# Interface chemistry of a two-helix minibinder against a MarR family transcriptional regulator

The target was a MarR family transcriptional regulator from unclassified *Streptomyces*, possibly a single domain of it.

Target sequence: MNRITPRQWAILEALRDHLAECGVGLTVRELGERVGLASSSSASHRLHRLEAARLLTRSGREWTTVTLTGAAVKLLAHRPLVGSRRVV

Starting design of the binder: GPAELERARKALHGRVPRLFDELEDRESRLVSQAEDAEDPELKARLRRRFAVVEGWTQRLERLFDRLDDPDITAEQVDEIEAAYEAVKAEAAAL

Structure prediction before any mutation:
Amino acid sequence: MNRITPRQWAILEALRDHLAECGVGLTVRELGERVGLASSSSASHRLHRLEAARLLTRSGREWTTVTLTGAAVKLLAHRPLVGSRRVV
Amino acid sequence: GPAELERARKALHGRVPRLFDELEDRESRLVSQAEDAEDPELKARLRRRFAVVEGWTQRLERLFDRLDDPDITAEQVDEIEAAYEAVKAEAAAL
């Protein structure tokens, strides 16, 4: 059973897609724009929460160095149907 | 004074994300409970409660953003503290 909130799913999906397209993570500002967060502080805090949950890891200080962990990749590949739970 | 302002801002900078984390964890539990519920009425009630908690986390996000303003004033810190306490009180009542 997965305890990922709709906002956390949106973040993980945005990172997966950008990494696939560009080979690097989003800046905190770019992520906030993509997932509808008002500022860098909010986006950074949410990224730290996902990192603490071991869904993200970084090779440097900047979030552009982020990669998805094996746990995150597995979650994204096996995402349960969301038809009975609306995002938004 | 300036030292008092910075001390108050720093205290909120710790408290706001801590309450946010507690409420986000509650969001996660509600999502799981709603997914697992088979009774449509229970599922709907859980989703309504999720929406209430999500409103609280969104309010806290906006407060956290305001705390990082380098030109923040004592009046603004007081406003943020009052808004934080309102969320805390509402969440404690639920």

All structures and all changes in binding described here were computed by a predictive model; none was measured at the bench.

## Position 20 and the polar face of helix 2

The first design carried one replacement, phenylalanine 20 to tyrosine, on helix 1 of the binder. In the parent (the best design so far, here the starting one), Phe20 lay against His45 and Arg46 of the target. The variant was predicted to associate less readily with the target than the parent, which was therefore retained. Tyr20 kept both neighbours and added a hydrogen bond to Arg46, while binder Asp65 lost hydrogen bonds to Ser39 and to the backbone of Ser42. Those distant losses may have contributed, but the contacts at position 20 do not explain the result.

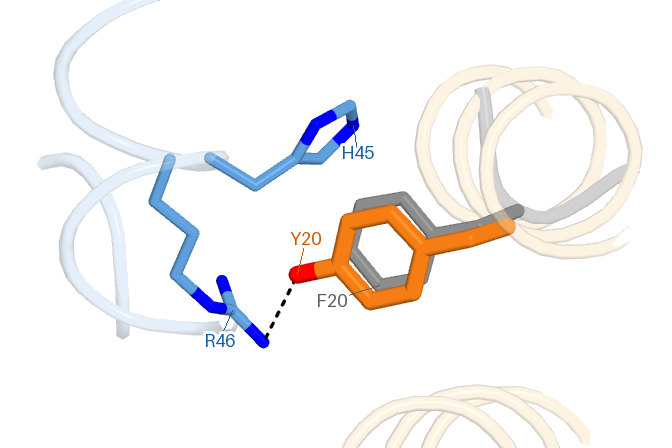
Close-up of phenylalanine 20 to tyrosine, with the old side chain in gray, the new one in orange and target residues His45 and Arg46 in blue. Each close-up shows one of several predicted models, with close polar atoms joined by dashes; the text follows the consensus of the predictions, so the two can differ.

The next replacement was glutamine 58 to aspartate, on helix 2. Gln58 had made only marginal contact with target Arg7. Following the replacement, predicted binding to the target was greatly enhanced, and this design became the parent. Asp58 formed a salt bridge with Arg7, and elsewhere binder Phe20, Ser28 and Val31 gained contacts with Arg49, Asn2 and Arg3 respectively. The likely reason is charge: an acid complements arginine where a neutral amide does not.

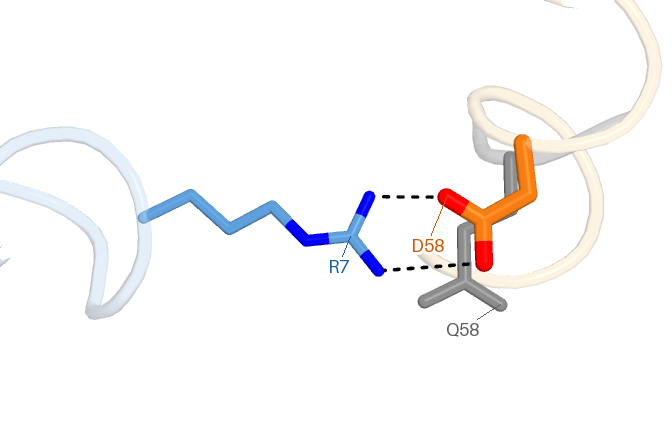
Close-up of glutamine 58 to aspartate, with target residue Arg7.

One turn further along helix 2, glutamate 61 was replaced by aspartate. Glu61 had rested against target Ser42 and formed a salt bridge with Arg46. The replacement seems, on the prediction, to enhance affinity, and it was carried forward. Asp61 kept both interactions, added a hydrogen bond to Ser42, and made another to Ser39 through its own backbone. Since the charge was unchanged, the shorter side chain probably suited the small serines better.

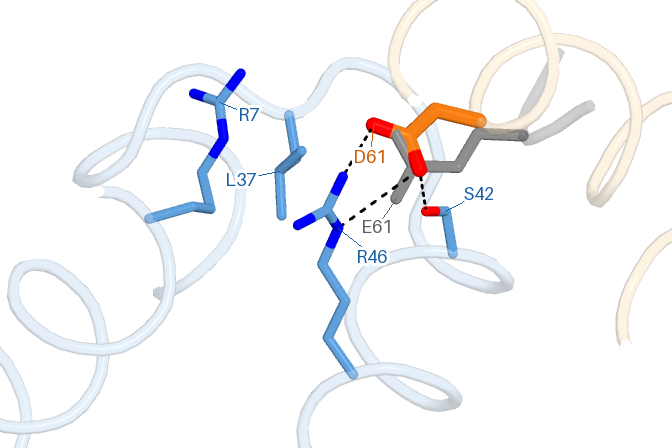
Close-up of glutamate 61 to aspartate, with target residues Arg7, Leu37, Ser42 and Arg46.

## Acidic residues of helix 1 and aromatic residues of helix 2

The same exchange was then made on helix 1, glutamate 24 to aspartate. Glu24 had formed salt bridges with target Arg46 and Arg49 and lain against Arg49. The variant was predicted to associate far less readily with the target than the parent, which was kept. Asp24 retained its contacts with Arg49 but lost the salt bridge with Arg46, probably because the shorter side chain could not serve both arginines.

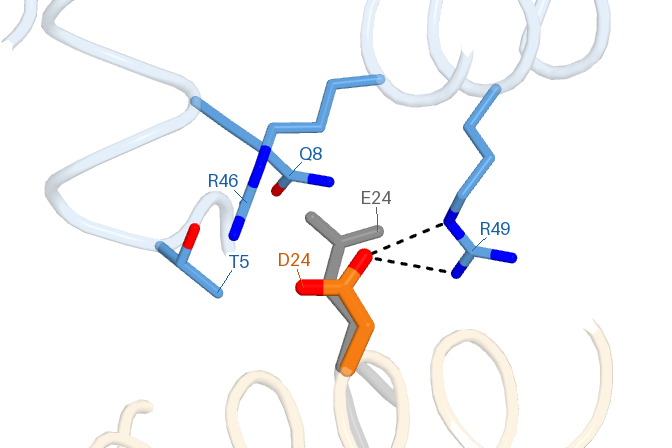
Close-up of glutamate 24 to aspartate, with target residues Thr5, Gln8, Arg46 and Arg49.

In the following design, aspartate 21 on helix 1 was changed to alanine. Asp21 had hydrogen-bonded to target His45 and both contacted and salt-bridged Arg49. Following this replacement, predicted binding to the target was severely reduced, and the parent stood. Ala21 made only a trace of contact with Arg49, and Asp65 lost hydrogen bonds to the backbones of Ser40 and Ser41. An uncharged methyl group cannot replace the salt bridge, which probably accounts for much of the loss.

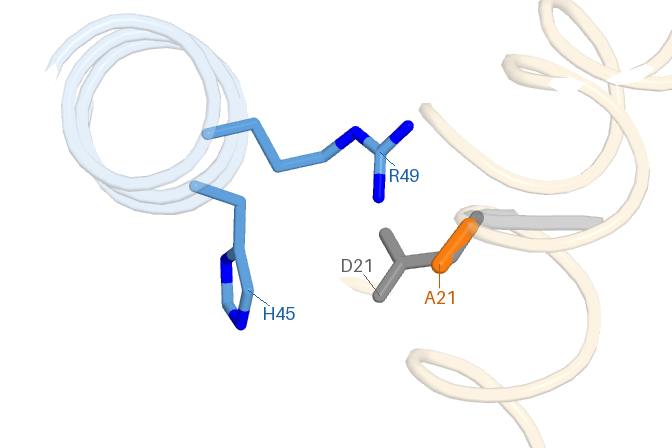
Close-up of aspartate 21 to alanine, with target residues His45 and Arg49.

Phenylalanine 64 to leucine returned the changes to helix 2. Phe64 had lain against target Ser41, Ser42 and His45. The replacement seems, on the prediction, to diminish affinity, and it was not carried forward. Leu64 touched only Ser41. Asp65 lost its hydrogen bonds to Ser41 and to the backbones of Ser40 and Ser41, although binder Arg47 gained one to the backbone of Val88. The smaller, non-aromatic side chain probably covered too little of the target.

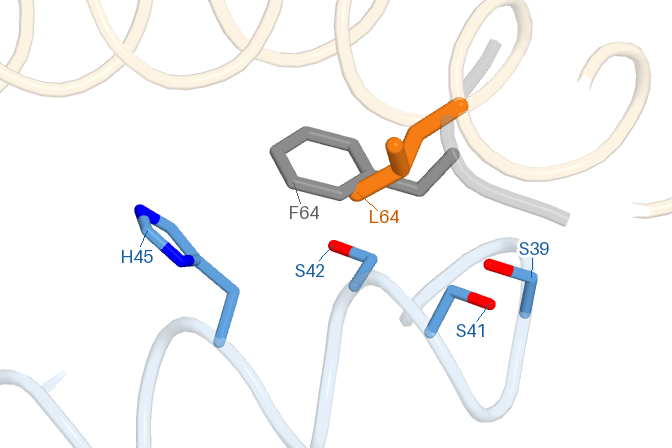
Close-up of phenylalanine 64 to leucine, with target residues Ser39, Ser41, Ser42 and His45.

On helix 1, aspartate 25 was lengthened to glutamate. Asp25 had formed a salt bridge with target Arg49. The variant was predicted to associate far less readily with the target than the parent, which was retained. Glu25 lost the salt bridge and only grazed Asn2 and Arg49, and Asp65 again lost hydrogen bonds to the backbones of Ser40 and Ser41. Because the charge was conserved, the added length was probably at fault.

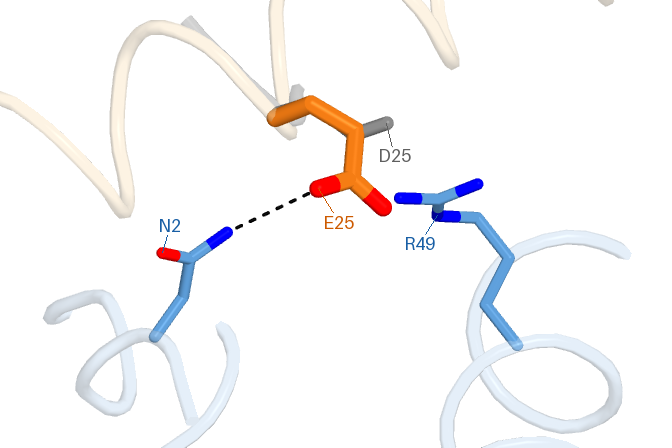
Close-up of aspartate 25 to glutamate, with target residues Asn2 and Arg49.

Position 64 was tested again, this time with phenylalanine 64 to glycine. The parent still had Phe64 against target Ser41, Ser42 and His45. Following the replacement, predicted binding to the target was severely reduced, and the parent was unchanged. Gly64 had only a faint contact with Ser39. Asp21 also lost its hydrogen bond to His45, Glu24 its packing against Arg49, and Asp65 its hydrogen bond to Ser39. Removing the whole side chain probably left this patch uncovered.

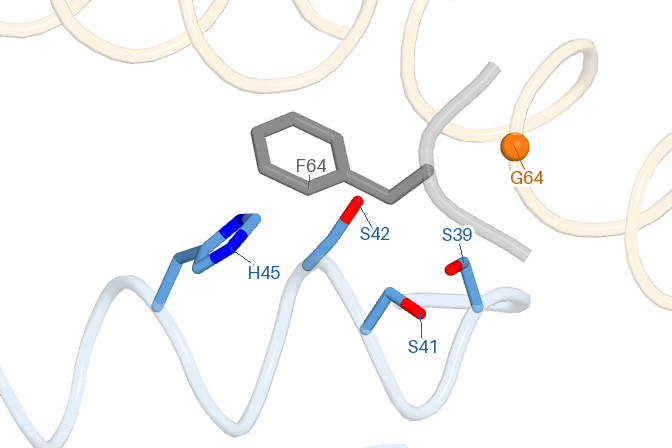
Close-up of phenylalanine 64 to glycine, with target residues Ser39, Ser41, Ser42 and His45.

The other phenylalanine of helix 2 was addressed by phenylalanine 50 to asparagine. Phe50 had lain against target Pro6. The replacement seems, on the prediction, to diminish affinity, and the parent was kept. Asn50 hardly met Pro6, though binder Glu27 gained a contact with Thr5. A small polar side chain is probably a poorer partner for proline than an aromatic ring.

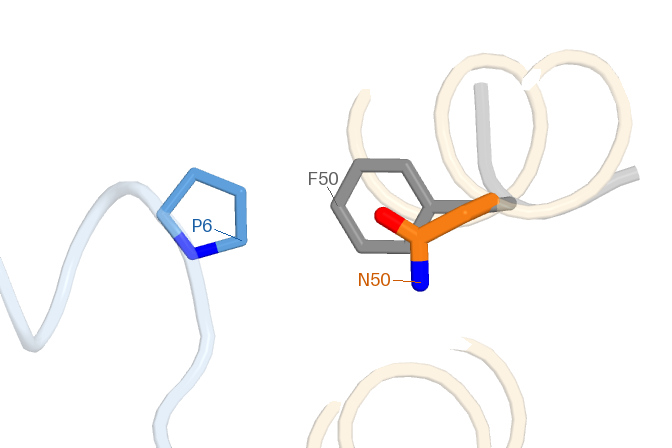
Close-up of phenylalanine 50 to asparagine, with target residue Pro6.

## The length of helix 1

Three replacements were then combined: glycine 1 to serine, phenylalanine 20 to tyrosine and alanine 37 to serine. Gly1 and Ala37, both in loops, had no lasting contact with the target, whereas Phe20 now touched His45, Arg46 and Arg49. The variant was predicted to associate far less readily with the target than the parent, which was retained. The two serines also made no lasting contact. Tyr20 gained a hydrogen bond to Arg46 but lost Arg49. These contacts do not explain so large a decline, and the three effects cannot be separated.

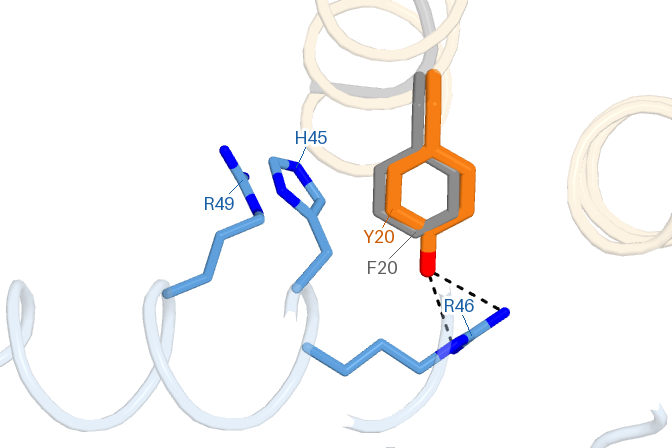
Close-up of phenylalanine 20 to tyrosine in the triple variant, with target residues His45, Arg46 and Arg49.

Aspartate 21 was next replaced by glutamate. Asp21 had hydrogen-bonded to target His45 and salt-bridged Arg49. Following the replacement, predicted binding to the target was severely reduced, and the parent stood. Glu21 still lay against both residues but formed neither polar interaction; Phe20 lost contact with Arg49, and binder Ser32 with Arg3. With the charge conserved, the extra length probably placed the acid poorly.

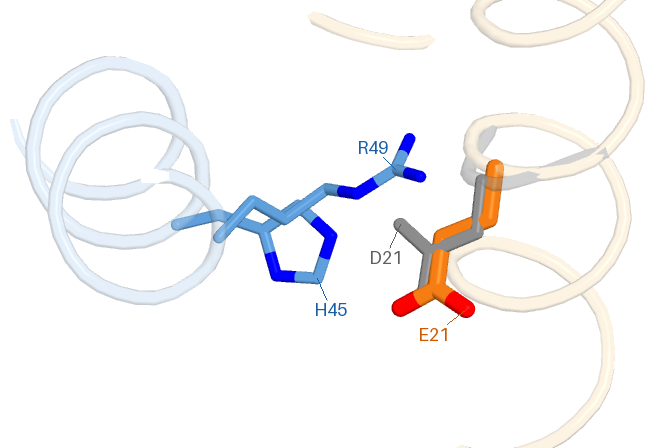
Close-up of aspartate 21 to glutamate, with target residues His45 and Arg49.

Another triple variant joined phenylalanine 20 to tyrosine, aspartate 25 to glutamate and valine 31 to phenylalanine. Phe20 had touched target His45, Arg46 and Arg49, Asp25 had salt-bridged Arg49, and Val31 had lain against Arg3. Together the replacements seem, on the prediction, to diminish affinity greatly, and they were not adopted. Yet Phe31 spread over Arg3, Ile4, Thr5 and Pro6, Tyr20 met Ser42 and His45 and hydrogen-bonded to Arg46, and Glu25 kept its salt bridge. Ser28 lost its hydrogen bond to the backbone of Arg3, and Phe50 its contact with Pro6. The contacts leave the outcome largely unexplained.

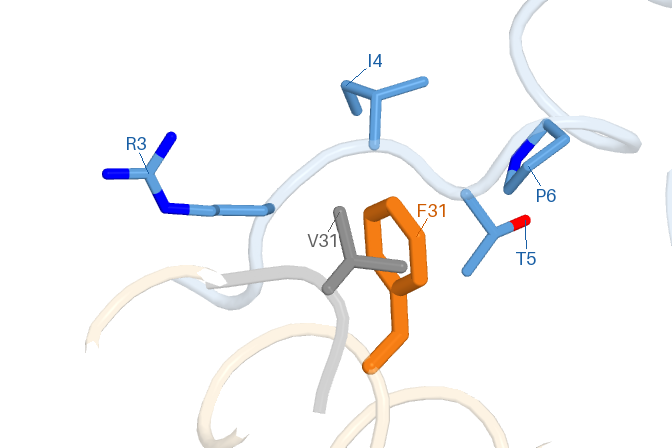
Close-up of valine 31 to phenylalanine in the variant with Tyr20 and Glu25, with target residues Arg3, Ile4, Thr5 and Pro6.

A related combination paired phenylalanine 20 to tyrosine and valine 31 to phenylalanine with proline 17 to tyrosine, leaving Asp25 in place. Pro17 had made slight contact with target His45; Phe20 and Val31 had the contacts just described. The variant was predicted to associate more readily with the target than the parent, and it became the new parent. Tyr17 lay against His45, while Tyr20 and Phe31 made the same contacts as in the preceding design. Binder His13 also gained a hydrogen bond to Ser41. Greater aromatic coverage may have helped, but no single replacement can be credited.

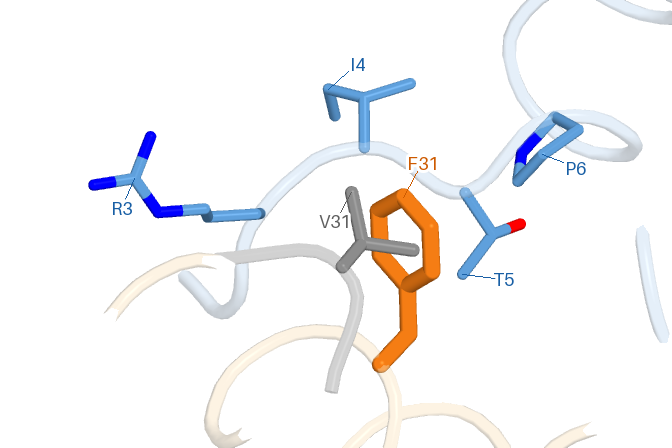
Close-up of valine 31 to phenylalanine in the variant with Tyr17 and Tyr20, with target residues Arg3, Ile4, Thr5 and Pro6.

## Both helices around Arg3, Ser42 and His45

Near the end of helix 1, glutamate 35 was replaced by leucine. Glu35 had lain against target Arg3. Following the replacement, predicted binding to the target was severely reduced, and the parent was retained. Leu35 had no lasting contact with the target, and Ser28 and Ser32 both lost contacts with Asn2. Loss of a negative charge beside an arginine is a plausible cause.

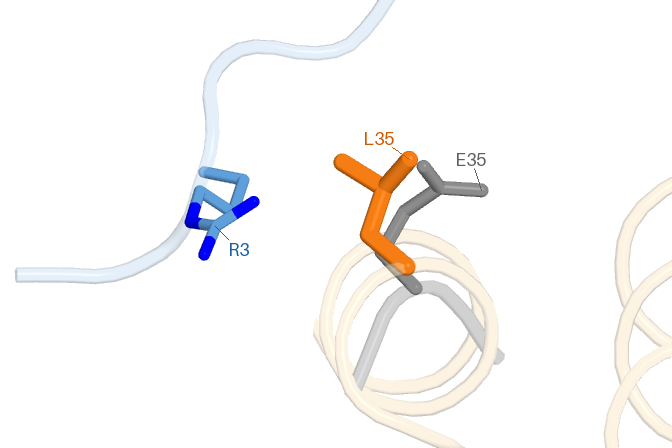
Close-up of glutamate 35 to leucine, with target residue Arg3.

Glutamate 24 was then changed to methionine. In this parent, Glu24 lay against target His45, Arg46 and Arg49 and salt-bridged both arginines. The replacement seems, on the prediction, to diminish affinity, and it was not carried forward. Met24 kept all three packing contacts but neither salt bridge, and Ser28 lost its hydrogen bond to Asn2. Similar bulk without the charge was probably insufficient.

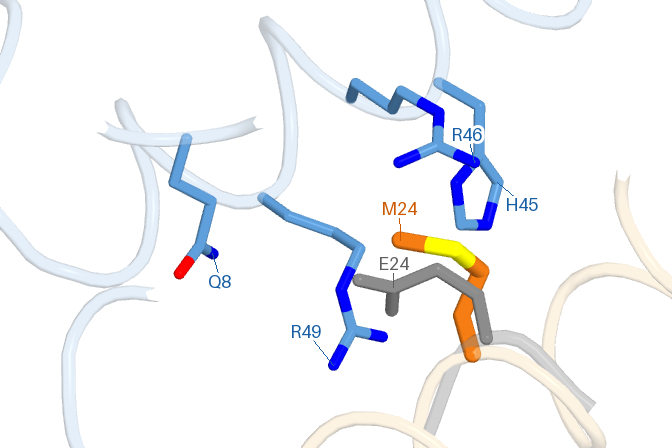
Close-up of glutamate 24 to methionine, with target residues Gln8, His45, Arg46 and Arg49.

On helix 2, aspartate 61 was changed back to glutamate. Asp61 had lain against target Leu37, Ala38 and Ser42, with hydrogen bonds to Ser39 and Ser42 and to the backbones of Ala38 and Ser39. The variant was predicted to associate far less readily with the target than the parent, which was kept. Glu61 could not be placed reliably, so its contacts are unknown. The longer acid probably fitted less well beside the serines.

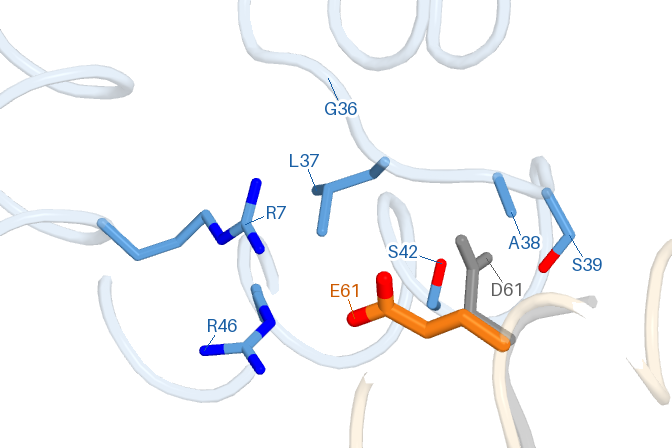
Close-up of aspartate 61 to glutamate, with target residues Arg7, Gly36, Leu37, Ala38, Ser39, Ser42 and Arg46.

Aspartate 21 was also replaced by glycine. Asp21 had hydrogen-bonded to target His45 and salt-bridged Arg49, to which its backbone also hydrogen-bonded. Following the replacement, predicted binding to the target was reduced, and the parent stood. Gly21 retained only a trace of contact with His45, although Glu24 gained a hydrogen bond to that residue. The missing negative charge probably mattered here too.

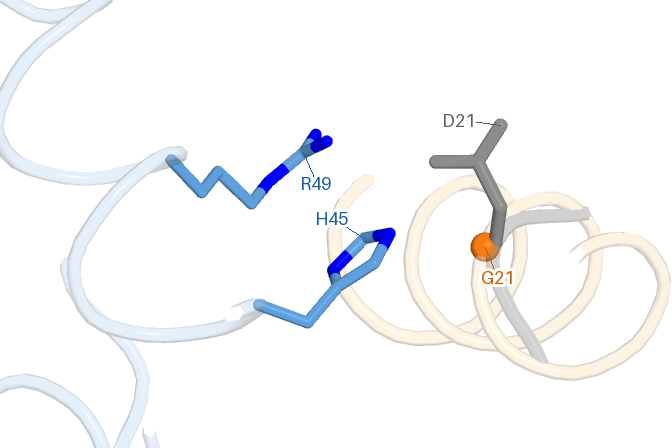
Close-up of aspartate 21 to glycine, with target residues His45 and Arg49.

A further combination comprised serine 32 to threonine, aspartate 61 to lysine and aspartate 65 to leucine. Ser32 had touched target Asn2 and Arg3 and hydrogen-bonded to the backbone of Arg3; Asp61 had the contacts given above, and Asp65 lay against Ala38. Together the replacements seem, on the prediction, to diminish affinity greatly, and the parent was retained. None of the new side chains could be placed reliably. Bringing a positive charge near Arg46 may have been unfavourable, but the three effects were not separated.

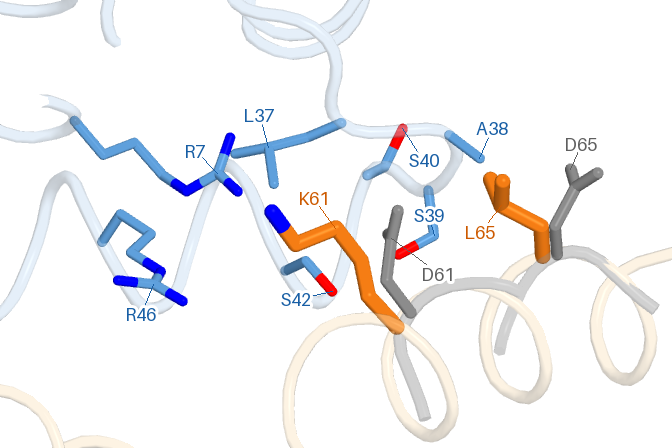
Close-up of aspartate 61 to lysine and aspartate 65 to leucine, the variant laid onto the parent's pose, with target residues Arg7, Leu37, Ala38, Ser39, Ser40, Ser42 and Arg46.

Finally, tyrosine 20 was replaced by alanine. Tyr20 had lain against target Ser42 and His45 and hydrogen-bonded to Arg46. The variant was predicted to associate far less readily with the target than the parent, which was kept. Ala20 made only faint contact with His45. Glu24 and binder Thr57 gained hydrogen bonds to His45 and Arg46, but Ser28 lost its own to Asn2. Loss of the aromatic bulk was probably not offset by these gains.

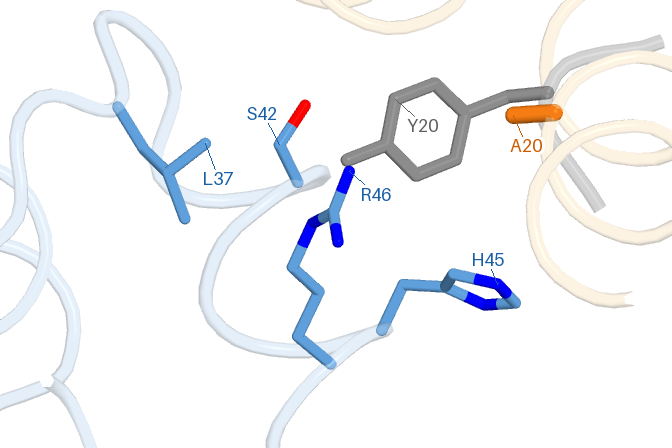
Close-up of tyrosine 20 to alanine, with target residues Leu37, Ser42, His45 and Arg46.

The best design overall was thus the one carrying Tyr17, Tyr20, Phe31, Asp58 and Asp61, predicted to bind far better than the starting design.

Final design: GPAELERARKALHGRVYRLYDELEDRESRLFSQAEDAEDPELKARLRRRFAVVEGWTDRLDRLFDRLDDPDITAEQVDEIEAAYEAVKAEAAAL

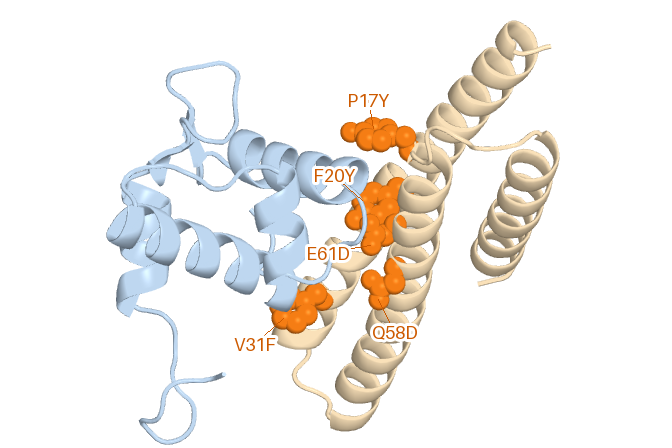
The whole final complex, with the target in pale blue, the binder in pale orange and the side chains that differ from the starting design as orange spheres.

## What the target asks of a binder

The predictions favoured acids matched in length to the target's arginines. Aspartate was preferred at positions 21 and 25, facing Arg49, and at 58, facing Arg7. Position 24 favoured glutamate, which reached both Arg46 and Arg49; neither a shorter acid nor an uncharged side chain of similar bulk sufficed. Glutamate was also preferred to leucine at position 35, beside Arg3.

Beside Ser39 and Ser42, position 61 favoured aspartate over glutamate in both directions of exchange. Lysine there was tested only alongside changes at 32 and 65, so its separate cost, and theirs, remains open.

Aromatic bulk was favoured at position 64, against the serine-rich surface, and at 20, near His45. Tyrosine at 20 was no improvement over phenylalanine by itself and succeeded only together with Tyr17 and Phe31, whose separate contributions are unknown. Phenylalanine was preferred to asparagine at position 50, though its contact with Pro6 was absent once Phe31 covered that residue.

The predictions therefore advise against neutralising the acids that face arginines, altering their length without testing, or trimming the aromatic residues at 20 and 64. They also caution that an added contact, such as the hydrogen bond from Tyr20 to Arg46, does not by itself ensure stronger predicted binding.